User: How can an antibody grip a site where acidic and basic side chains crowd beside small nonpolar patches? My target is a cadherin domain of human Cadherin-11.

Target: PQSVYQMSVSEAAVPGEEVGRVKAKDPDIGENGLVTYNIVDGDGMESFEITTDYETQEGVIKLKKPVDFETKRAYSLKVEAANVHIDPKFISNGPFKDTVTVKISVEDADEPPMF

Starting antibody Fv: VH: QVQLQQSGADLVRPGASVKLSCTASGFTITNYPMHWVKQRPEQGLEWIGRIERRTNAAKYAPKFQDKATLTADTSSNTAYLQLSSLTSEDTAVYYCGREDRPISWGQGTTLTVSS VL: DIVMTQSQKLMSTSVGDRVSITCKASQIEDPFIAWYQQKPGQSPKPLIYLDTKRATGVPDRFTGSGSGTDFTLTINNVQSDDLADYFCLQLYELPDTFGAGTKLELK

The predicted pose of the binder on its target:
Amino acid sequence: PQSVYQMSVSEAAVPGEEVGRVKAKDPDIGENGLVTYNIVDGDGMESFEITTDYETQEGVIKLKKPVDFETKRAYSLKVEAANVHIDPKFISNGPFKDTVTVKISVEDADEPPMF
Amino acid sequence: QVQLQQSGADLVRPGASVKLSCTASGFTITNYPMHWVKQRPEQGLEWIGRIERRTNAAKYAPKFQDKATLTADTSSNTAYLQLSSLTSEDTAVYYCGREDRPISWGQGTTLTVSS
Amino acid sequence: DIVMTQSQKLMSTSVGDRVSITCKASQIEDPFIAWYQQKPGQSPKPLIYLDTKRATGVPDRFTGSGSGTDFTLTINNVQSDDLADYFCLQLYELPDTFGAGTKLELK
């Protein structure tokens, strides 16, 4: 069974803002390979993007388009982690992939009026 | 103290219209999405619709699109559910609810449609 | 419309037991689920929202879990005050839809 991450984002958040992070569970990746992360499915593909932090080996989910609580309260993403480069010692294991679901709730925001 | 006080039980004839009220105390009603649901013992809970806080527009379940009209009045801090062309199928308990993370419901109004 | 199925209509239990009430979503995976408690003559009271988060004032013996299409409300150390109807609600796709409910009773 797949692990599921839950995250939240404010409807006041701007594009580019970090929403949360995911990390692949495969211990074989850590010493001799790089992991990359991609959003491969879900109704949030147009609203969120993911980048890889190579120092921490994490997938960093960011807001791509503004979100609106009244329009859509929640999004689902399928995120794939895959080896980019395989140390020859582990080549018999083949390319390694893992998938996780990320559920993102939109938080209602109320900002004071401004002139 | 956050409270929703709904109007008292009502007995009406088929073919008539009725307007049920839901008065908020402890918060401003237009700052939260306000939901209405219908409960009958054999049919369970059915979502009628909600009034969105920012646009003050109502969204309806398709089943209730031609039956229900949702409005809110800021000056009296009251939400309203109007039901038209009443039939025995409209006999039910009706709840209003404030959405603030979970939806929290008022005490309910019993409507009886009888000839 | 998303159908929320609570296959257990009635469950008998004893004080001190652990009870699991299930809810299954049609058509979609990973909706956000809320759970409500309703006693006779009362409005529904929120217990759990966003699948796992307890509403204010809800004891920690109530827990929500699940993923995909299958969700569970678990009541540990059942007390007599827990005897009520329990409903799941999906808050992911309009129209919002409720399960038909599960009644929890003694023995």
């Amino acid at each position: 069974p797949q692990s599921v991450y839950q995250m939240s984002v404010s409807e006041a958040a701007v594009p580019g803002e970090e929403v949360g992070r995911v990390k692949a569970k495969d211990p074989d990746i850590g010493e001799n390979g790089l992991v990359t992360y991609n959003i491969v499915d879900g109704d949030g593909m147009e609203s969120f993007e993911i980048t890889t932090d190579y120092e921490t080996q994490e997938g960093v989910i960011k807001l791509k388009k503004p979100v609106d609580f009244e329009t859509k309260r929640a999004y689902s993403l399928k995120v794939e982690a895959a080896n980019v480069h395989i140390d020859p010692k582990f080549i018999s294991n083949g390319p390694f992939k893992d998938t996780v679901t990320v559920k993102i709730s939109v938080e209602d925001a109320d900002e004071p009026p401004m002139f | 103290q956050v409270q929703l006080q709904q109007s008292g039980a009502d007995l009406v004839r088929p073919g008539a219209s009725v307007k049920l009220s839901c008065t908020a105390s402890g918060f401003t009603i237009t700052n939260y999405p306000m939901h209405w649901v219908k409960q009958r013992p054999e049919q369970g809970l059915e979502w009628i619709g909600r009034i969105e806080r920012r646009t003050n527009a109502a969204k309806y379940a398709p089943k209730f699109q031609d039956k229900a009209t949702l409005t809110a009045d800021t000056s009296s801090n009251t939400a309203y559910l109007q039901l038209s062309s009443l039939t025995s199928e409209d006999t039910a308990v009706y709840y209003c609810g404030r959405e603030d993370r979970p939806i929290s419901w008022g005490q309910g109004t019993t409507l009886t449609v009888s000839s | 419309d998303i159908v929320m199925t609570q296959s257990q209509k009635l469950m008998s239990t004893s004080v001190g037991d652990r009870v699991s009430i299930t809810c299954k979503a049609s058509q979609i995976e990973d909706p956000f689920i809320a759970w409500y408690q309703q006693k006779p003559g009362q409005s529904p009271k929120p217990l759990i929202y966003l699948d796992t988060k307890r509403a204010t004032g809800v004891p920690d013996r109530f827990t929500g879990s699940g993923s995909g299409t299958d969700f569970t409300l678990t009541i540990n150390n059942v007390q007599s005050d827990d005897l009520a109807d329990y409903f799941c609600l999906q808050l992911y796709e309009l129209p919002d839809t409720f399960g038909a409910g599960t009644k929890l009773e003694l023995k």

Expert: It needs to match both local charge and shape. All structures and outcomes here are computed predictions, plausible but unconfirmed by measurement. Numbering runs sequentially along each chain, and each step is compared with the reference, the best design so far.

User: Would heavy-chain Arg54Gly with light-chain Phe32Tyr be a step backward?

Expert: Yes, predicted binding worsens sharply. Arg54 forms salt bridges with target Glu11 and Asp68, while Phe32 rests against target Ala74, Lys103, Ile104 and Ser105. The variant has no reliable placement, so either the lost charge or the added hydroxyl could be responsible.

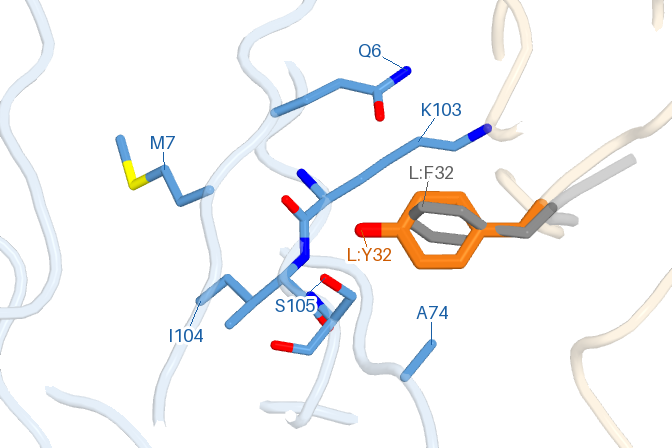
Light-chain Phe32Tyr near target Ala74 and Lys103, with the old side chain gray, the new one orange and target residues blue. Dashes in these pictures mark polar contacts in a single prediction; the text goes by what most predictions agree on, which may be fewer bonds.

User: In which direction do heavy-chain Glu52Asn and light-chain Asp30Glu push binding?

Expert: Downward, in the prediction, with no dependable pose. Asn52 should relieve repulsion from target Glu70, but lengthening Asp30 may disturb its salt bridge to target Lys78 and its fit against Thr101 and Lys103.

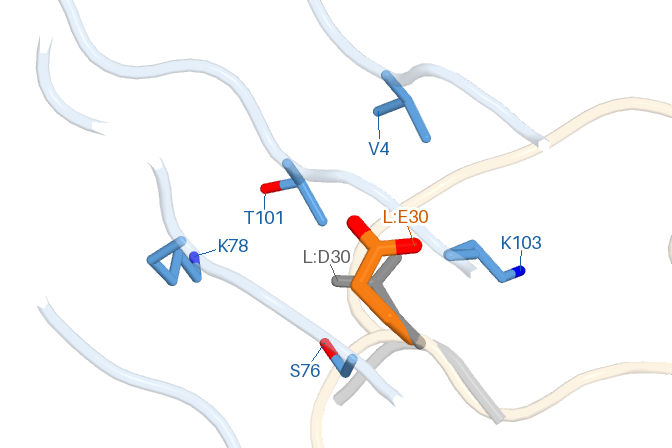
Light-chain Asp30Glu near target Lys78, Thr101 and Lys103.

User: What is the net effect of heavy-chain Arg53Ile and Arg101Trp?

Expert: Essentially none is predicted. Ile53 gives up salt bridges to target Glu11, Glu70 and Asp108. Where Arg101 only grazes target Glu107, tryptophan lies against Phe69, Arg73 and Ser105 and hydrogen-bonds to the Val106 backbone, perhaps compensating.

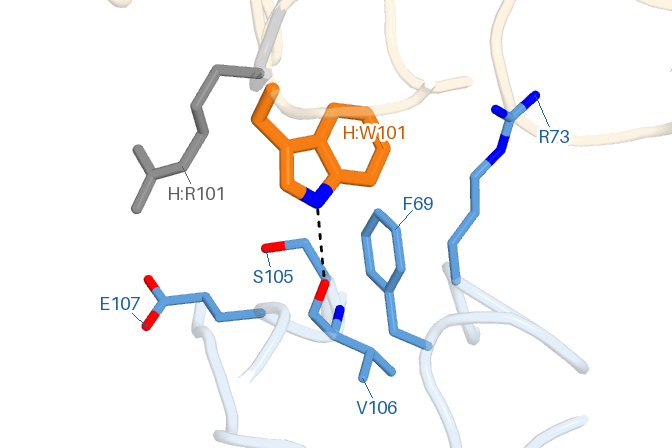
Heavy-chain Arg101Trp near target Phe69, Arg73 and Val106.

User: Are heavy-chain Lys59Asn and light-chain Asp51Thr likely to make the binder stickier?

Expert: No, it is predicted to be far less sticky, with no settled pose. Lys59 merely brushes target Glu70, whereas Asp51 hydrogen-bonds to target Gln6 and pairs with Lys103, making the missing acid the likelier cause.

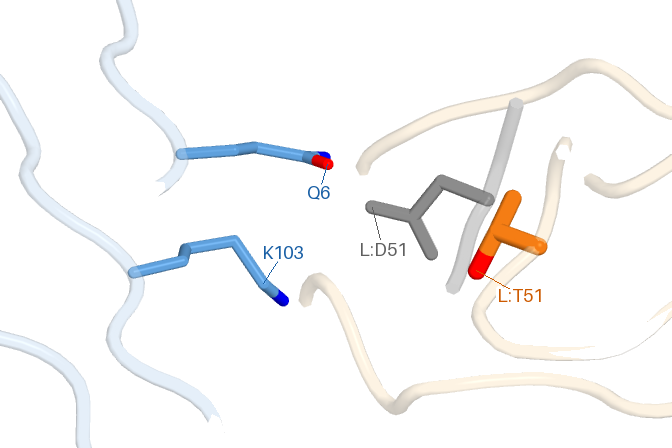
Light-chain Asp51Thr near target Gln6 and Lys103.

User: Would heavy-chain Arg101Glu with light-chain Phe32His be a setback?

Expert: Yes, modelled binding worsens greatly, and the new contacts are uncertain. Glu101 might repel target Glu107, and polar histidine may cover the target's Ala74 and Ile104 less well than phenylalanine.

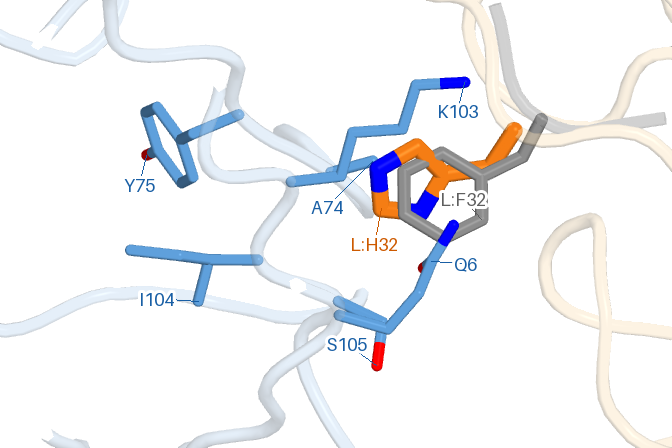
Light-chain Phe32His near target Ala74 and Ile104.

User: Which way do heavy-chain Asp100Thr and Pro102Thr push binding?

Expert: Predicted binding stays about level. Neither original residue touches the target steadily. Thr100 now meets target Glu111 and Thr102 stays unengaged, while heavy-chain Arg53 loses some contact with target Asp108 and Ala109.

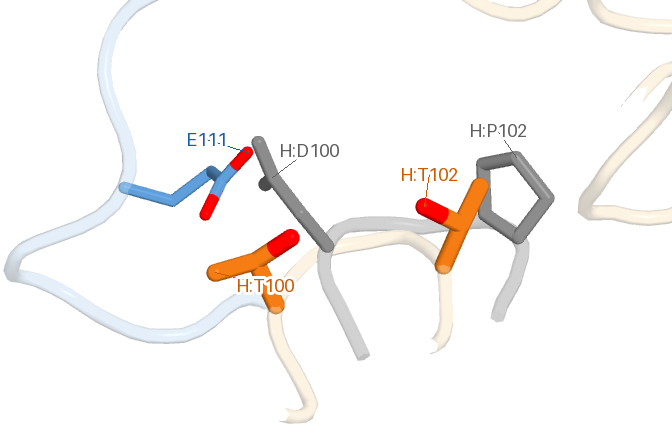
Heavy-chain Asp100Thr and Pro102Thr with target Glu111.

User: What is the net effect of heavy-chain Glu99His and light-chain Asp30Asn?

Expert: A large predicted loss. Glu99 pairs with target Arg73, and Asp30 with target Lys78. No trustworthy pose emerges, plausibly because both negative charges disappear.

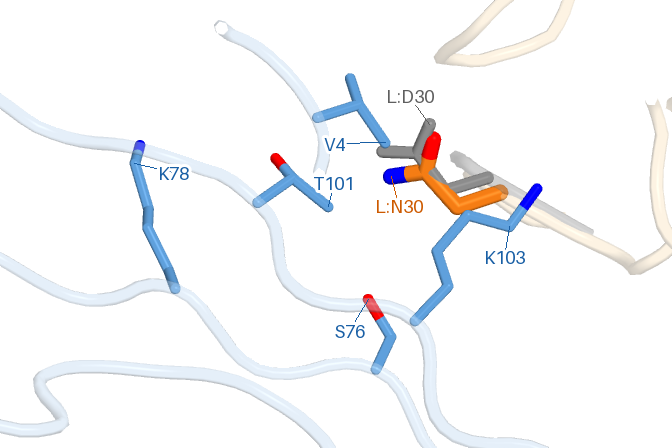
Light-chain Asp30Asn near target Lys78 and Lys103.

User: Are heavy-chain Arg53Lys and light-chain Asp51Tyr likely to tighten the grip?

Expert: No, a much weaker grip is expected, with unresolved contacts. Lysine keeps the charge but may not reproduce arginine's network with the target's acids, and bulky tyrosine cannot replace the salt bridge to target Lys103.

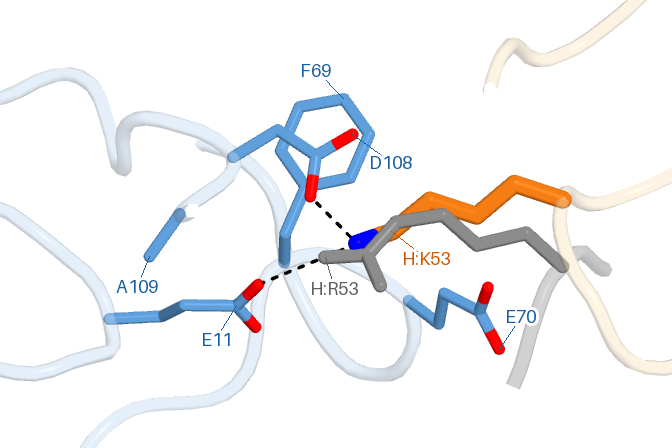
Heavy-chain Arg53Lys near target Glu11, Glu70 and Asp108.

User: Would heavy-chain Arg53Ile with light-chain Asp51Ser be a step backward?

Expert: Yes, computed binding falls steeply, leaving no convincing pose. Both positions lose the charges behind their salt bridges. Ile53 is tolerated alongside heavy-chain Trp101, which casts suspicion on Ser51, although that tryptophan's possible compensation is absent here.

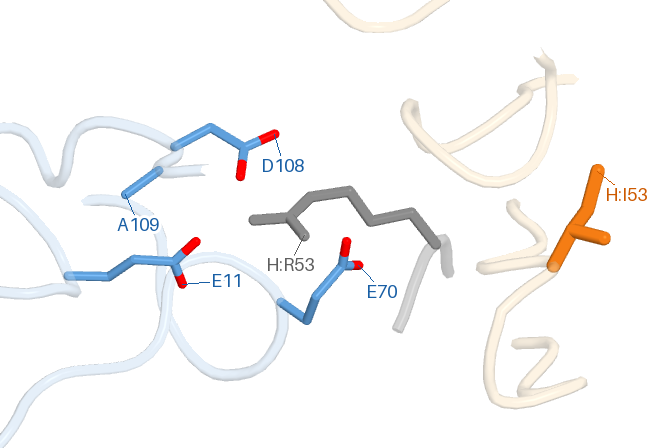
Heavy-chain Arg53Ile laid onto the reference pose, near target Glu11, Glu70 and Asp108.

User: In which direction do light-chain Leu50Glu and Asp51Tyr move binding?

Expert: Far downward, by prediction, with no secure placement. Leu50 only skims target Gln6 and Ser105, so losing Asp51's bonds to Gln6 and Lys103 may matter more. An acid next door apparently offers no rescue.

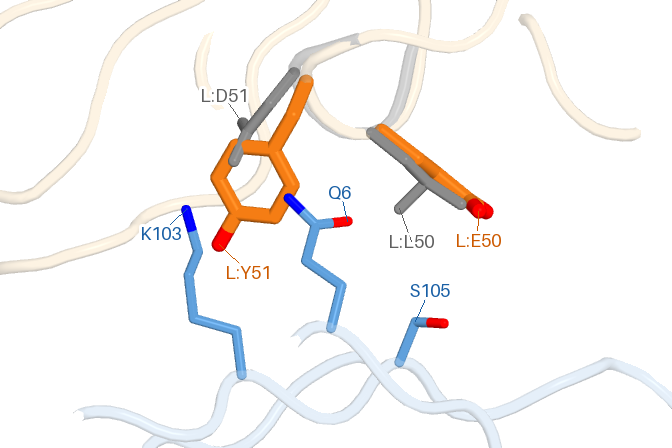
Light-chain Leu50Glu and Asp51Tyr laid onto the reference pose, near target Gln6, Lys103 and Ser105.

User: What is the net result of heavy-chain Glu52Tyr and light-chain Tyr92Pro?

Expert: About no change in predicted binding. Tyr52 removes a like charge beside target Glu70 and hydrogen-bonds to Asp108. Pro92 trades a hydrogen bond to target Asp43 for a backbone one with Arg73. Heavy-chain Arg53 loses its bridges to target Glu11 and Glu70, possibly cancelling any gain.

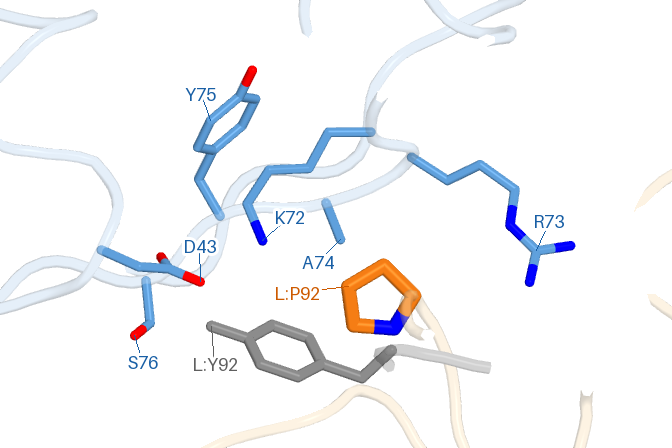
Light-chain Tyr92Pro near target Asp43, Arg73 and Ala74.

User: Are heavy-chain Glu99Gln and light-chain Phe32Pro likely to make it stickier?

Expert: No, it is modelled as far less sticky, and its position is uncertain. Glutamine lacks the charge that pairs with target Arg73, while proline removes the aromatic ring beside target Ile104 and may bend the binder's loop.

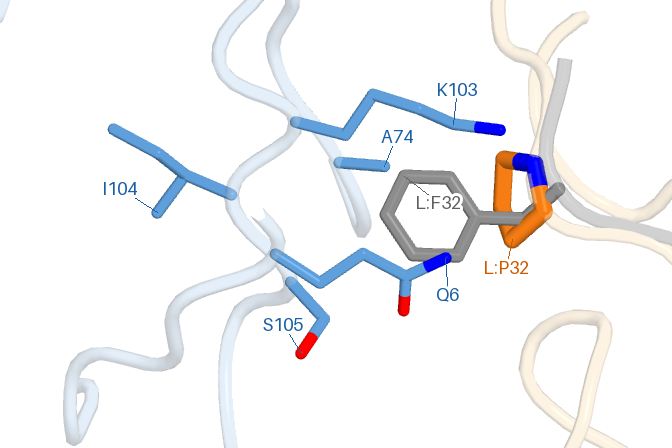
Light-chain Phe32Pro laid onto the reference pose, near target Ala74 and Ile104.

User: Would heavy-chain Arg54Lys and Ala58Gly set the binder back?

Expert: No, they are a predicted step forward, and this variant replaces the starting design as the reference. Lys54 keeps the bridges to target Glu11 and Asp68, adding one to Asp110 and a backbone hydrogen bond with Glu70. Position 58 makes no lasting contact either way, though glycine might help the loop adjust.

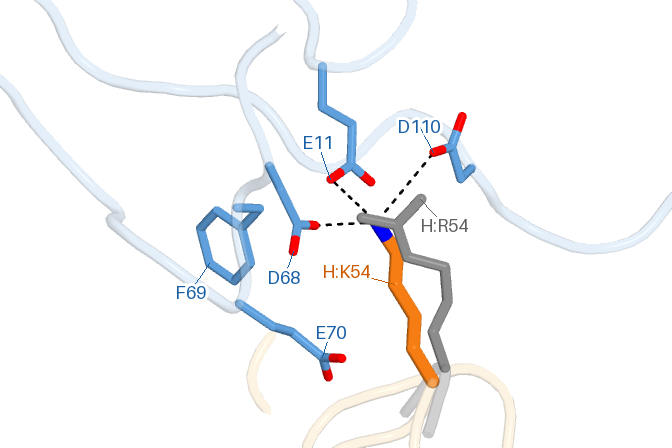
Heavy-chain Arg54Lys near target Glu11, Asp68 and Asp110.

User: Where do heavy-chain Arg50Glu and light-chain Tyr92Leu push binding?

Expert: Upward, in the prediction, and both mutations join the reference. Arg50 bonds to the target's Glu70 backbone but sits near positive Arg73; glutamate turns that likely repulsion into a salt bridge. Leu92 loses the hydrogen bond to target Asp43 but extends packing from Ala74 to Tyr75 and Ser76. Either could drive the gain.

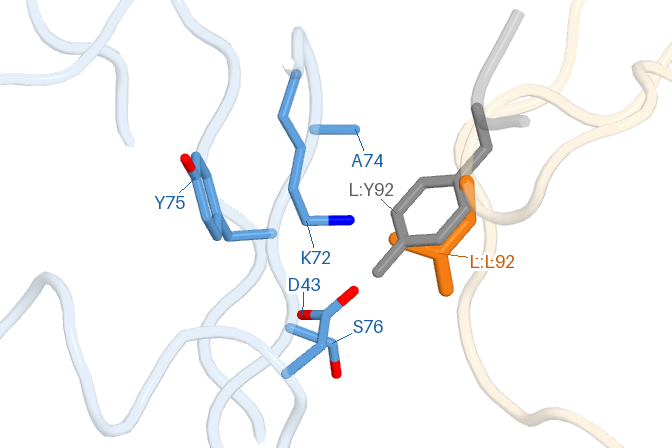
Light-chain Tyr92Leu near target Ala74, Tyr75 and Ser76.

User: What is the net effect of heavy-chain Glu52Leu and light-chain Leu92His?

Expert: A predicted net gain, so both are kept. Glu52 hardly reaches target Glu70 in the reference, whereas leucine nestles against Phe69 and Glu70. His92 retains its predecessor's packing and restores the hydrogen bond to target Asp43. Their contributions cannot be separated.

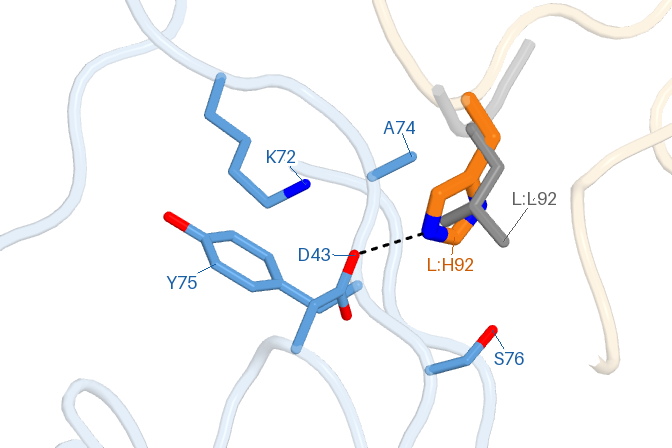
Light-chain Leu92His near target Asp43, Ala74 and Tyr75.

User: Which design is best overall?

Expert: The one carrying heavy-chain Arg50Glu, Glu52Leu, Arg54Lys and Ala58Gly with light-chain Tyr92His. It is predicted to bind far better than the start, with moderate confidence in its interface.

Final design: VH: QVQLQQSGADLVRPGASVKLSCTASGFTITNYPMHWVKQRPEQGLEWIGEILRKTNAGKYAPKFQDKATLTADTSSNTAYLQLSSLTSEDTAVYYCGREDRPISWGQGTTLTVSS VL: DIVMTQSQKLMSTSVGDRVSITCKASQIEDPFIAWYQQKPGQSPKPLIYLDTKRATGVPDRFTGSGSGTDFTLTINNVQSDDLADYFCLQLHELPDTFGAGTKLELK

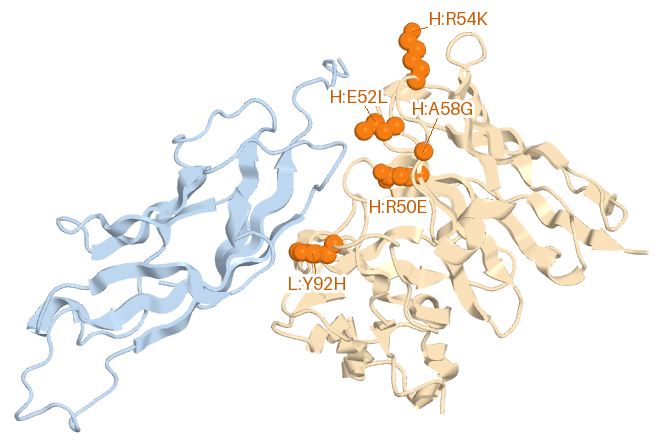
The final complex, with the target pale blue, the binder pale orange and side chains that differ from the start as orange spheres.

User: What does this target want from a binder?

Expert: On the heavy chain, the predictions favor acids at 50 and 99 for target Arg73, leucine at 52 against target Phe69, and arginine at 53 for target Glu70, Asp108 and Asp110. Heavy-chain Lys54 accompanies a gain but is not among the final steady contacts.

On the light chain, they favor acids at 29, 30 and 51 near target Lys78 and Lys103, phenylalanine at 32 against target Ala74 and Ile104, and a residue at 92 that both packs and hydrogen-bonds to target Asp43.

They argue against replacing light-chain Asp30, Phe32 or Asp51, or heavy-chain Glu99. Because every step pairs two mutations, each of these preferences remains an inference.